Engineer: The target is a PRC-barrel domain-containing protein from Micrococcaceae.

Target sequence: MQGHGYLNALKNAKTAVYGPDSHKIGILGNIYMDRGSGDADFVTVHLGLFGSEECVVSLVGAEISKGHLHVAFPKDVIKHAPNIDPLAELDDETKKNLDEYYAHFGPEPLD

Starting antibody Fv: VH: EVQLVQSGAEVKKPGSSVKVSCKASGGSESIYTISWVRQAPGQGLEWMGVIFMRYGRTNYAQKFQGRVTITADESTSTAYMELSSLRSEDTAVYYCAREVFGEDGDSVTYWGQGTLVTVSS VL: NFMLTQPHSVSESPGKTVTISCTRSSGSFGGKNVQWYQQRPGSAPTTVIYESSNRHSGVPDRFSGSIDSSSNSASLTISGLKTEDEADYYCQSRDNSKMSSVFGGGTKLTVL

The predicted pose of the binder on its target:
Amino acid sequence: MQGHGYLNALKNAKTAVYGPDSHKIGILGNIYMDRGSGDADFVTVHLGLFGSEECVVSLVGAEISKGHLHVAFPKDVIKHAPNIDPLAELDDETKKNLDEYYAHFGPEPLD
Amino acid sequence: EVQLVQSGAEVKKPGSSVKVSCKASGGSESIYTISWVRQAPGQGLEWMGVIFMRYGRTNYAQKFQGRVTITADESTSTAYMELSSLRSEDTAVYYCAREVFGEDGDSVTYWGQGTLVTVSS
Amino acid sequence: NFMLTQPHSVSESPGKTVTISCTRSSGSFGGKNVQWYQQRPGSAPTTVIYESSNRHSGVPDRFSGSIDSSSNSASLTISGLKTEDEADYYCQSRDNSKMSSVFGGGTKLTVL
């Protein structure tokens, strides 16, 4: 996923995040960058109407459509992803664990 | 209407196996997980495991590791839980459970009717 | 890696208010990571509260859920108690580090 400046604008607008079946997952939270490519590789999503639960989702297969972020994994997969400290940067071990987790589930084709 | 319909009650001998089915219908058409939970007579709810239907990935409670196998047929939206080497303490009602997503991204858990498995000589 | 502790039983008179607690032993609750189930004798559990504070369709507004971060506990509050509220109540939370669920031990509510 490229265009981290655009993603930051979406984060500041508290943009909705949708899954592959176009169901709303939640609201865009933090954005994490891959140091090697400089592209965004993970984001967090605040779940539900009040957004208090925060889960990390891989941007593999994600796209921006109609001003919203569409991720390639359904909410159930995202809810069961490994927990992270939202105030810390993702270290290489945590990113590896996240990559391994999401590799079992996708990505799914987007609508 | 969201429904989870389980197979009927079973009476089993110690040392045998049981396989309980759970067919899900209704809701948004996407079924991502089915969880299995049991309840021994007079006891609380005990989580057994989960399957991610599309991918067949499972995770089991440590207590049941090696005795439980959860499988799925995504095409029929049916999950199966098989418990082997049955003991009398496995006598319980076995429930399946599913999350259903609302339009706002919220999820609600729905439960099957339960399947009584009695293990006796 | 955590447990959810509920009182074994609570009782109260019709028309009164009861609060059932659910205390997490380690780590913090996620703000949307608490479910409450009602189980009447001989029946399957049904959802009363999902995502910590939302009432499921058909649940009366006298049922409410909350989280208190300072005590690391969740609460189910039932006001205007009715005899039909007599049931077992379970809290549940996900343990994402283990891809698993944790249930509280359950609370028997008696309406006298």

Analyst: The structures and binding effects described here may be plausible, but all are computed rather than measured.

Engineer: Numbering each chain sequentially, take heavy-chain Glu29Ser in CDR-H1. Assess whether it damages binding.

Analyst: The starting design, our template, has no reliable placement on the target, so Glu29's contacts are unknown. Predicted binding does suffer. The mutant cannot be placed either, which leaves the cost of removing this charge unexplained. The template stays.

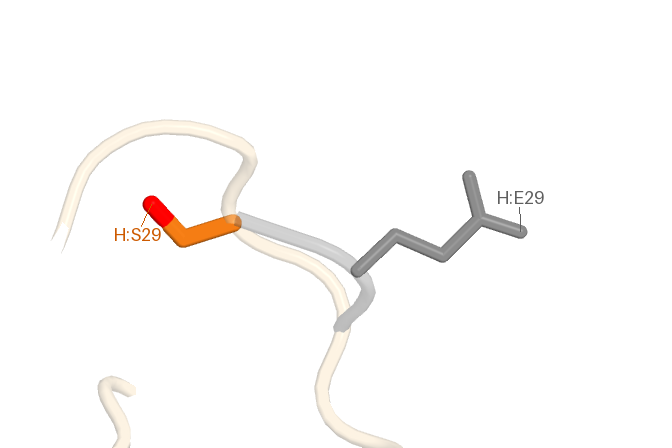
Heavy-chain Glu29Ser, with the old binder laid onto the new pose, shows the old side chain in gray and the new in orange, with no target residue (otherwise blue) near enough to draw. Throughout, dashed lines are the polar contacts of just the one model drawn; some don't hold up in repeat predictions, and the text doesn't count them.

Engineer: What consequence does heavy-chain Arg54Lys, in CDR-H2, have for binding?

Analyst: Arg54's partners are likewise unknown. Predicted binding becomes weaker, so arginine stays. Keeping the positive charge seems insufficient, but there is no trustworthy pose to show why.

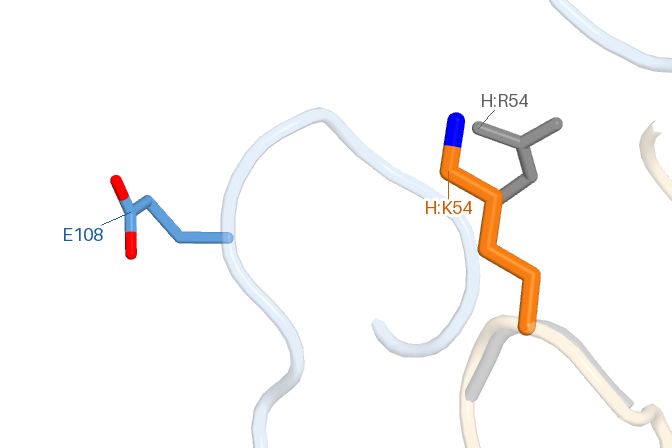
Heavy-chain Arg54Lys is shown with target Glu108.

Engineer: Does light-chain Arg94Glu, in CDR-L3, reduce the hold on the target?

Analyst: No contacts can be assigned to Arg94 in this template. The modelled hold is reduced, and the edit is dropped. Charge reversal may be responsible, though the mutant's placement is too uncertain to tell.

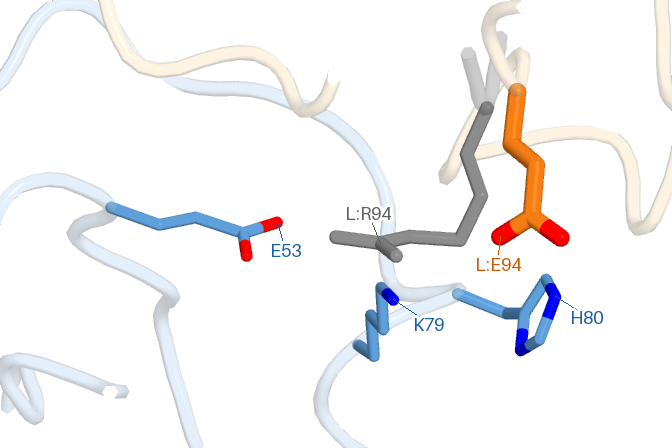
Light-chain Arg94Glu is shown with target Glu53, Lys79 and His80.

Engineer: Assess whether heavy-chain Ser30Asp, in CDR-H1, damages binding.

Analyst: What Ser30 touches is unresolved. Predicted binding suffers, so serine remains. The mutant offers no dependable contacts to explain why an added acid fares worse.

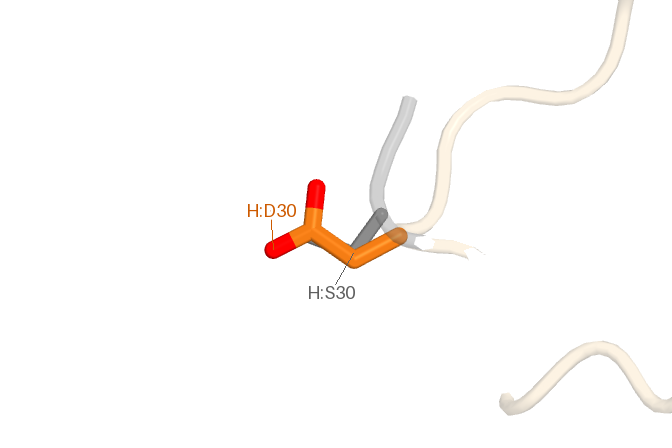
Heavy-chain Ser30Asp is shown with the old binder laid onto the new pose and no target residue close enough to draw.

Engineer: What does light-chain Asn33Ser, in CDR-L1, do to binding?

Analyst: Asn33 also has no assignable partners. Predicted binding becomes stronger, and this mutant becomes the template. The antibody now takes a credible pose, with Ser33 just grazing target Glu53. So faint a contact explains little, though the smaller side chain may let neighbouring residues settle against the target.

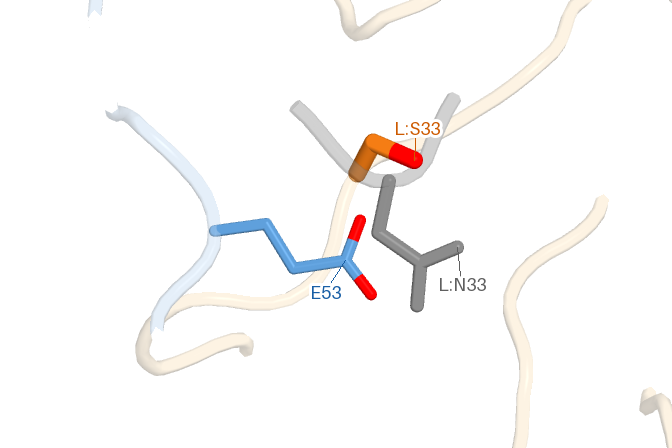
Light-chain Asn33Ser is shown with target Glu53.

Engineer: Does heavy-chain Phe101Lys loosen the hold?

Analyst: In the template, this CDR-H3 phenylalanine rests against target Asp76 and Lys79. The predicted hold is greatly reduced, and the mutant has no reliable pose. Lysine probably gives up the ring's packing while bringing a like charge near target Lys79. Phenylalanine stays.

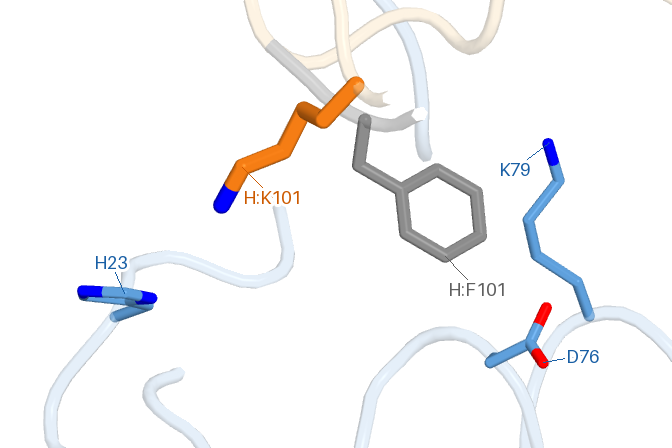
Heavy-chain Phe101Lys, laid onto the template's pose, is shown with target His23, Asp76 and Lys79.

Engineer: Assess whether heavy-chain Arg57Gly damages binding.

Analyst: Arg57, in CDR-H2, hydrogen-bonds to target His104 and lies against both that residue and target Phe105. Predicted binding suffers badly, so the edit is dropped. The placement becomes uncertain, plausibly because glycine has no side chain to cover those rings and makes the backbone more flexible.

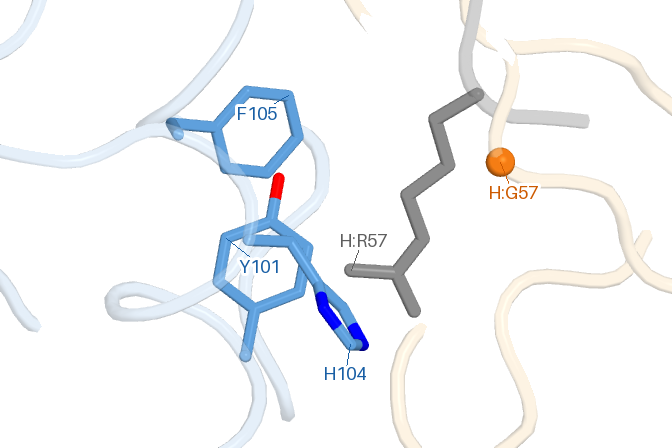
Heavy-chain Arg57Gly is shown with target Tyr101, His104 and Phe105.

Engineer: What consequence does light-chain Glu51Thr have?

Analyst: Glu51, in CDR-L2, only brushes target Gly48 and Leu49. Computed binding becomes much weaker, with no settled pose. Those slight contacts do not explain so large a loss. The template keeps glutamate.

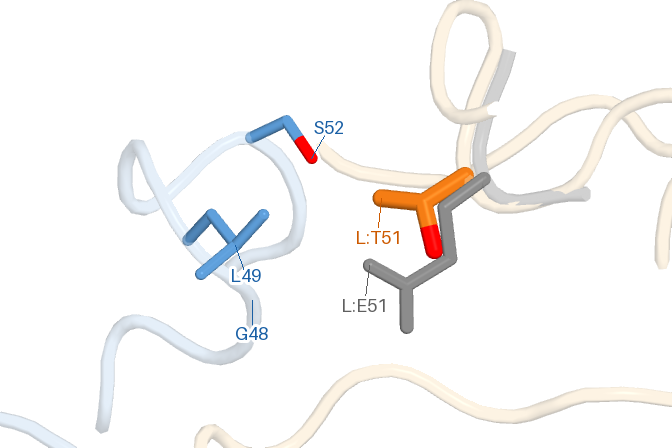
Light-chain Glu51Thr is shown with target Gly48, Leu49 and Ser52.

Engineer: Does heavy-chain Ile31Tyr reduce how well the antibody holds on?

Analyst: Ile31, in CDR-H1, sits against target Pro74. The predicted hold becomes firmer, and the edit joins the template. Tyr31 keeps that contact, reaches target Pro20 and Asp21, and hydrogen-bonds to target Glu108. The gain likely comes from a broad ring that suits proline surfaces and carries a hydroxyl out to the acid. Nearby, heavy-chain Phe52 gains packing against target Asp76, while heavy-chain Tyr55 gains contact with target Pro74 but loses its own hydrogen bond to Glu108.

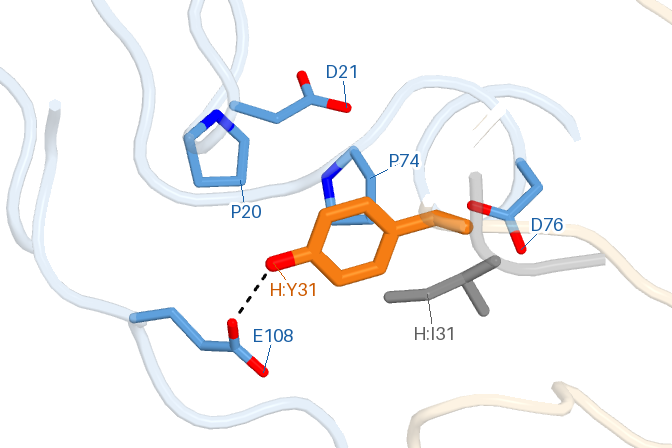
Heavy-chain Ile31Tyr is shown with target Pro20, Asp21, Pro74, Asp76 and Glu108.

Engineer: Assess whether heavy-chain Tyr32Arg, next door, damages binding.

Analyst: Tyr32 makes a backbone hydrogen bond to target Asp76. Predicted binding suffers severely, and the mutant cannot be placed with confidence. Arginine could make the same backbone bond, so that contact does not explain the loss. Perhaps the ring supports the loop's shape. Tyrosine stays.

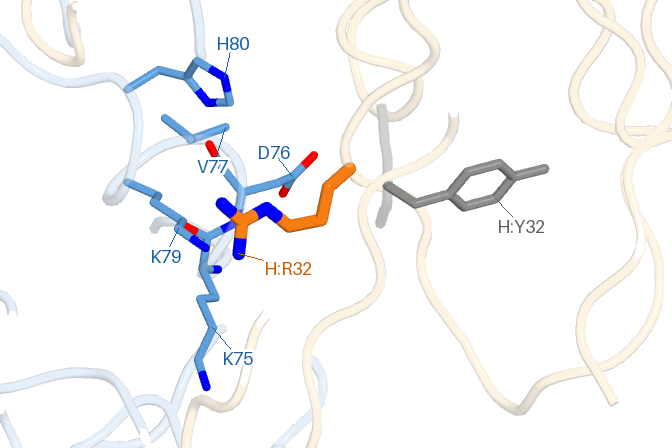
Heavy-chain Tyr32Arg, laid onto the template's pose, is shown with target Lys75, Asp76, Val77, Lys79 and His80.

Engineer: What does heavy-chain Tyr55Phe do to binding?

Analyst: Tyr55, in CDR-H2, covers a nonpolar patch formed by target Pro74, Val77 and Phe105. Modelled binding becomes much weaker, with no dependable pose, so the template stands. Only the hydroxyl is removed, which suggests it matters, yet it has no hydrogen bond to the target in this template to account for the loss.

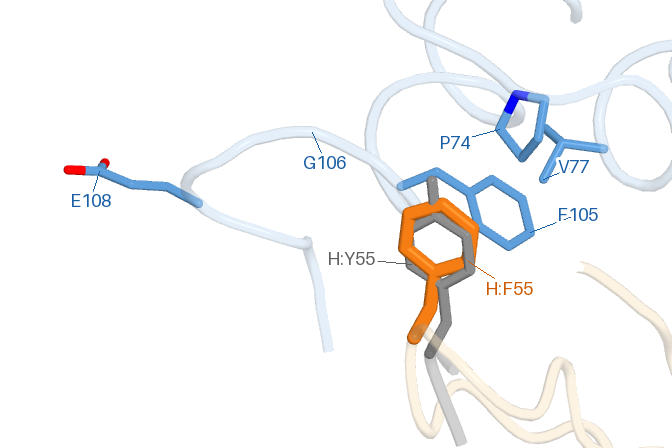
Heavy-chain Tyr55Phe is shown with target Pro74, Val77, Phe105, Gly106 and Glu108.

Engineer: Does heavy-chain Tyr55Glu reduce the hold?

Analyst: The edit replaces the same tyrosine on the same patch. The predicted hold is sharply reduced, and the placement is again unreliable. Glutamate probably puts a charge against nonpolar groups and near target Glu108. Together, the two mutants suggest that this position needs both ring and hydroxyl, and tyrosine remains.

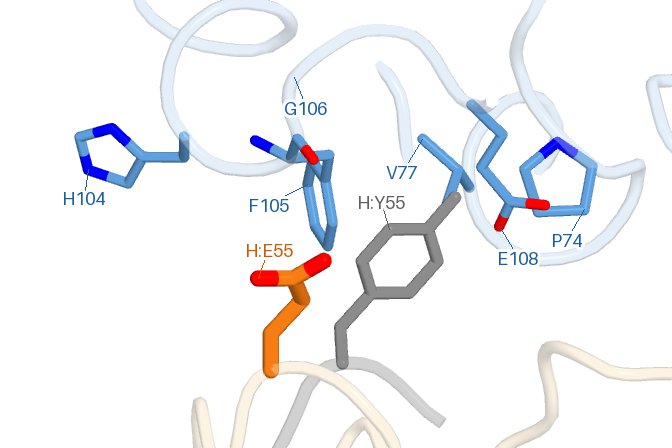
Heavy-chain Tyr55Glu is shown with target Pro74, Val77, His104, Phe105, Gly106 and Glu108.

Engineer: Assess whether light-chain Asn96Asp damages binding.

Analyst: Asn96, in CDR-L3, hydrogen-bonds to the backbone of target Lys79 and Ala81 and leans on target His80 and Ala81. Predicted binding suffers heavily, with no credible pose, so asparagine stays. Its amide can donate hydrogen bonds to backbone carbonyls, whereas the similarly shaped aspartate cannot, which is the likely difficulty.

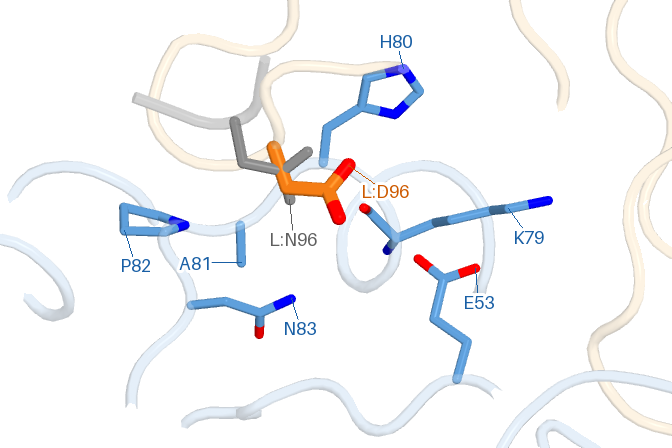
Light-chain Asn96Asp, laid onto the template's pose, is shown with target Glu53, Lys79, His80, Ala81, Pro82 and Asn83.

Engineer: What consequence does heavy-chain Arg57Lys have?

Analyst: Arg57 still lies against target His104 and Phe105, hydrogen-bonding to the histidine. Predicted binding becomes stronger, and this mutant becomes the template. Lys57 keeps the packing without the hydrogen bond. Heavy-chain Tyr55 now hydrogen-bonds to the backbone of target Phe105, and both touches and hydrogen-bonds to target Glu108, which loses its salt bridge with heavy-chain Arg54. Given the glycine result, a long side chain over the rings seems to be what counts, and lysine may let Tyr55 sit more favorably.

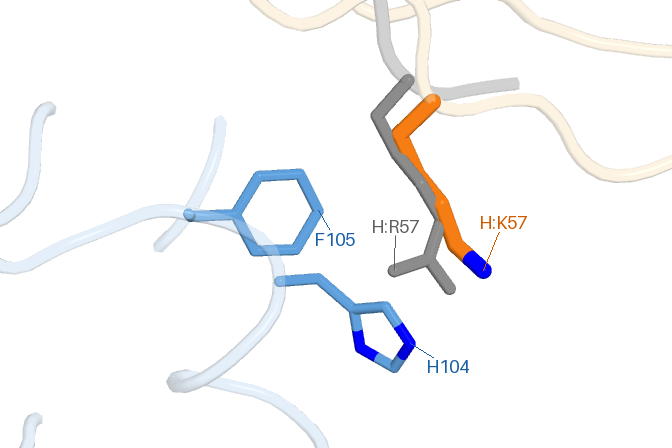
Heavy-chain Arg57Lys is shown with target His104 and Phe105.

Engineer: Does light-chain Asn96Thr loosen the hold?

Analyst: Here Asn96 bonds to the backbone of target Lys79 and Ala81 and rests on target His80. The predicted hold is reduced, so the edit is dropped. Thr96 keeps the His80 contact but bonds to the backbone of target Asn83 instead. Light-chain Gly31 gains a backbone-to-backbone hydrogen bond with target Glu54, while light-chain Lys32 loses its salt bridge with target Glu53. Unlike aspartate, threonine can donate a hydrogen bond, but it apparently cannot reproduce the amide's geometry.

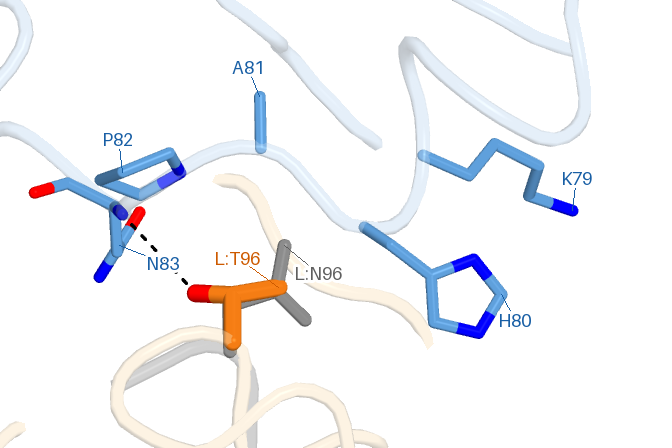
Light-chain Asn96Thr is shown with target Lys79, His80, Ala81, Pro82 and Asn83.

Engineer: Which design ranks best overall?

Analyst: The one with heavy-chain Ile31Tyr + heavy-chain Arg57Lys + light-chain Asn33Ser. Its predicted binding is far better than the start's, although confidence in the modelled interface is only moderate.

Final design: VH: EVQLVQSGAEVKKPGSSVKVSCKASGGSESYYTISWVRQAPGQGLEWMGVIFMRYGKTNYAQKFQGRVTITADESTSTAYMELSSLRSEDTAVYYCAREVFGEDGDSVTYWGQGTLVTVSS VL: NFMLTQPHSVSESPGKTVTISCTRSSGSFGGKSVQWYQQRPGSAPTTVIYESSNRHSGVPDRFSGSIDSSSNSASLTISGLKTEDEADYYCQSRDNSKMSSVFGGGTKLTVL

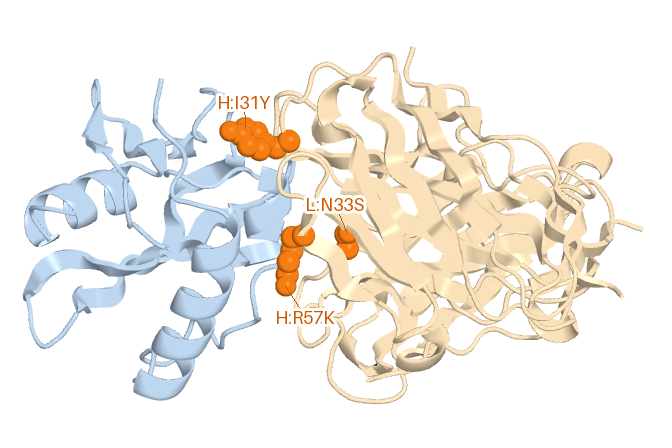
The whole final complex is shown with the target in pale blue, the binder in pale orange and the side chains that differ from the start as orange spheres.

Engineer: What does this target want from a binder?

Analyst: The predictions favor aromatic cover around target Pro74, Val77 and Phe105. Heavy-chain Tyr31, Phe52 and Tyr55 supply it, with both tyrosines hydrogen-bonding to target Glu108. Heavy-chain position 57 favors a long side chain against target His104 and Phe105, with lysine ahead of arginine. Heavy-chain Phe101 lays its ring along the target helix at Lys75, Asp76 and Lys79.

Polar contacts complete the modelled interface. Target Lys79 forms a salt bridge with heavy-chain Glu99 and a hydrogen bond with heavy-chain Ser107, though no mutant tests either. Light-chain Lys32 and Arg94 pair with target Glu53, and light-chain Asn96 offers an amide to the target backbone. At light-chain position 33, the smaller serine is preferred to asparagine.

The predictions disfavor charged replacements for the rings at heavy-chain 32, 55 and 101, removal of the hydroxyl at heavy-chain 55 or the side chain at 57, an acid at light-chain 94, and aspartate or threonine at light-chain 96. They also favor keeping heavy-chain Glu29, Ser30 and Arg54 and light-chain Glu51 over the replacements tried, for reasons the contacts leave open.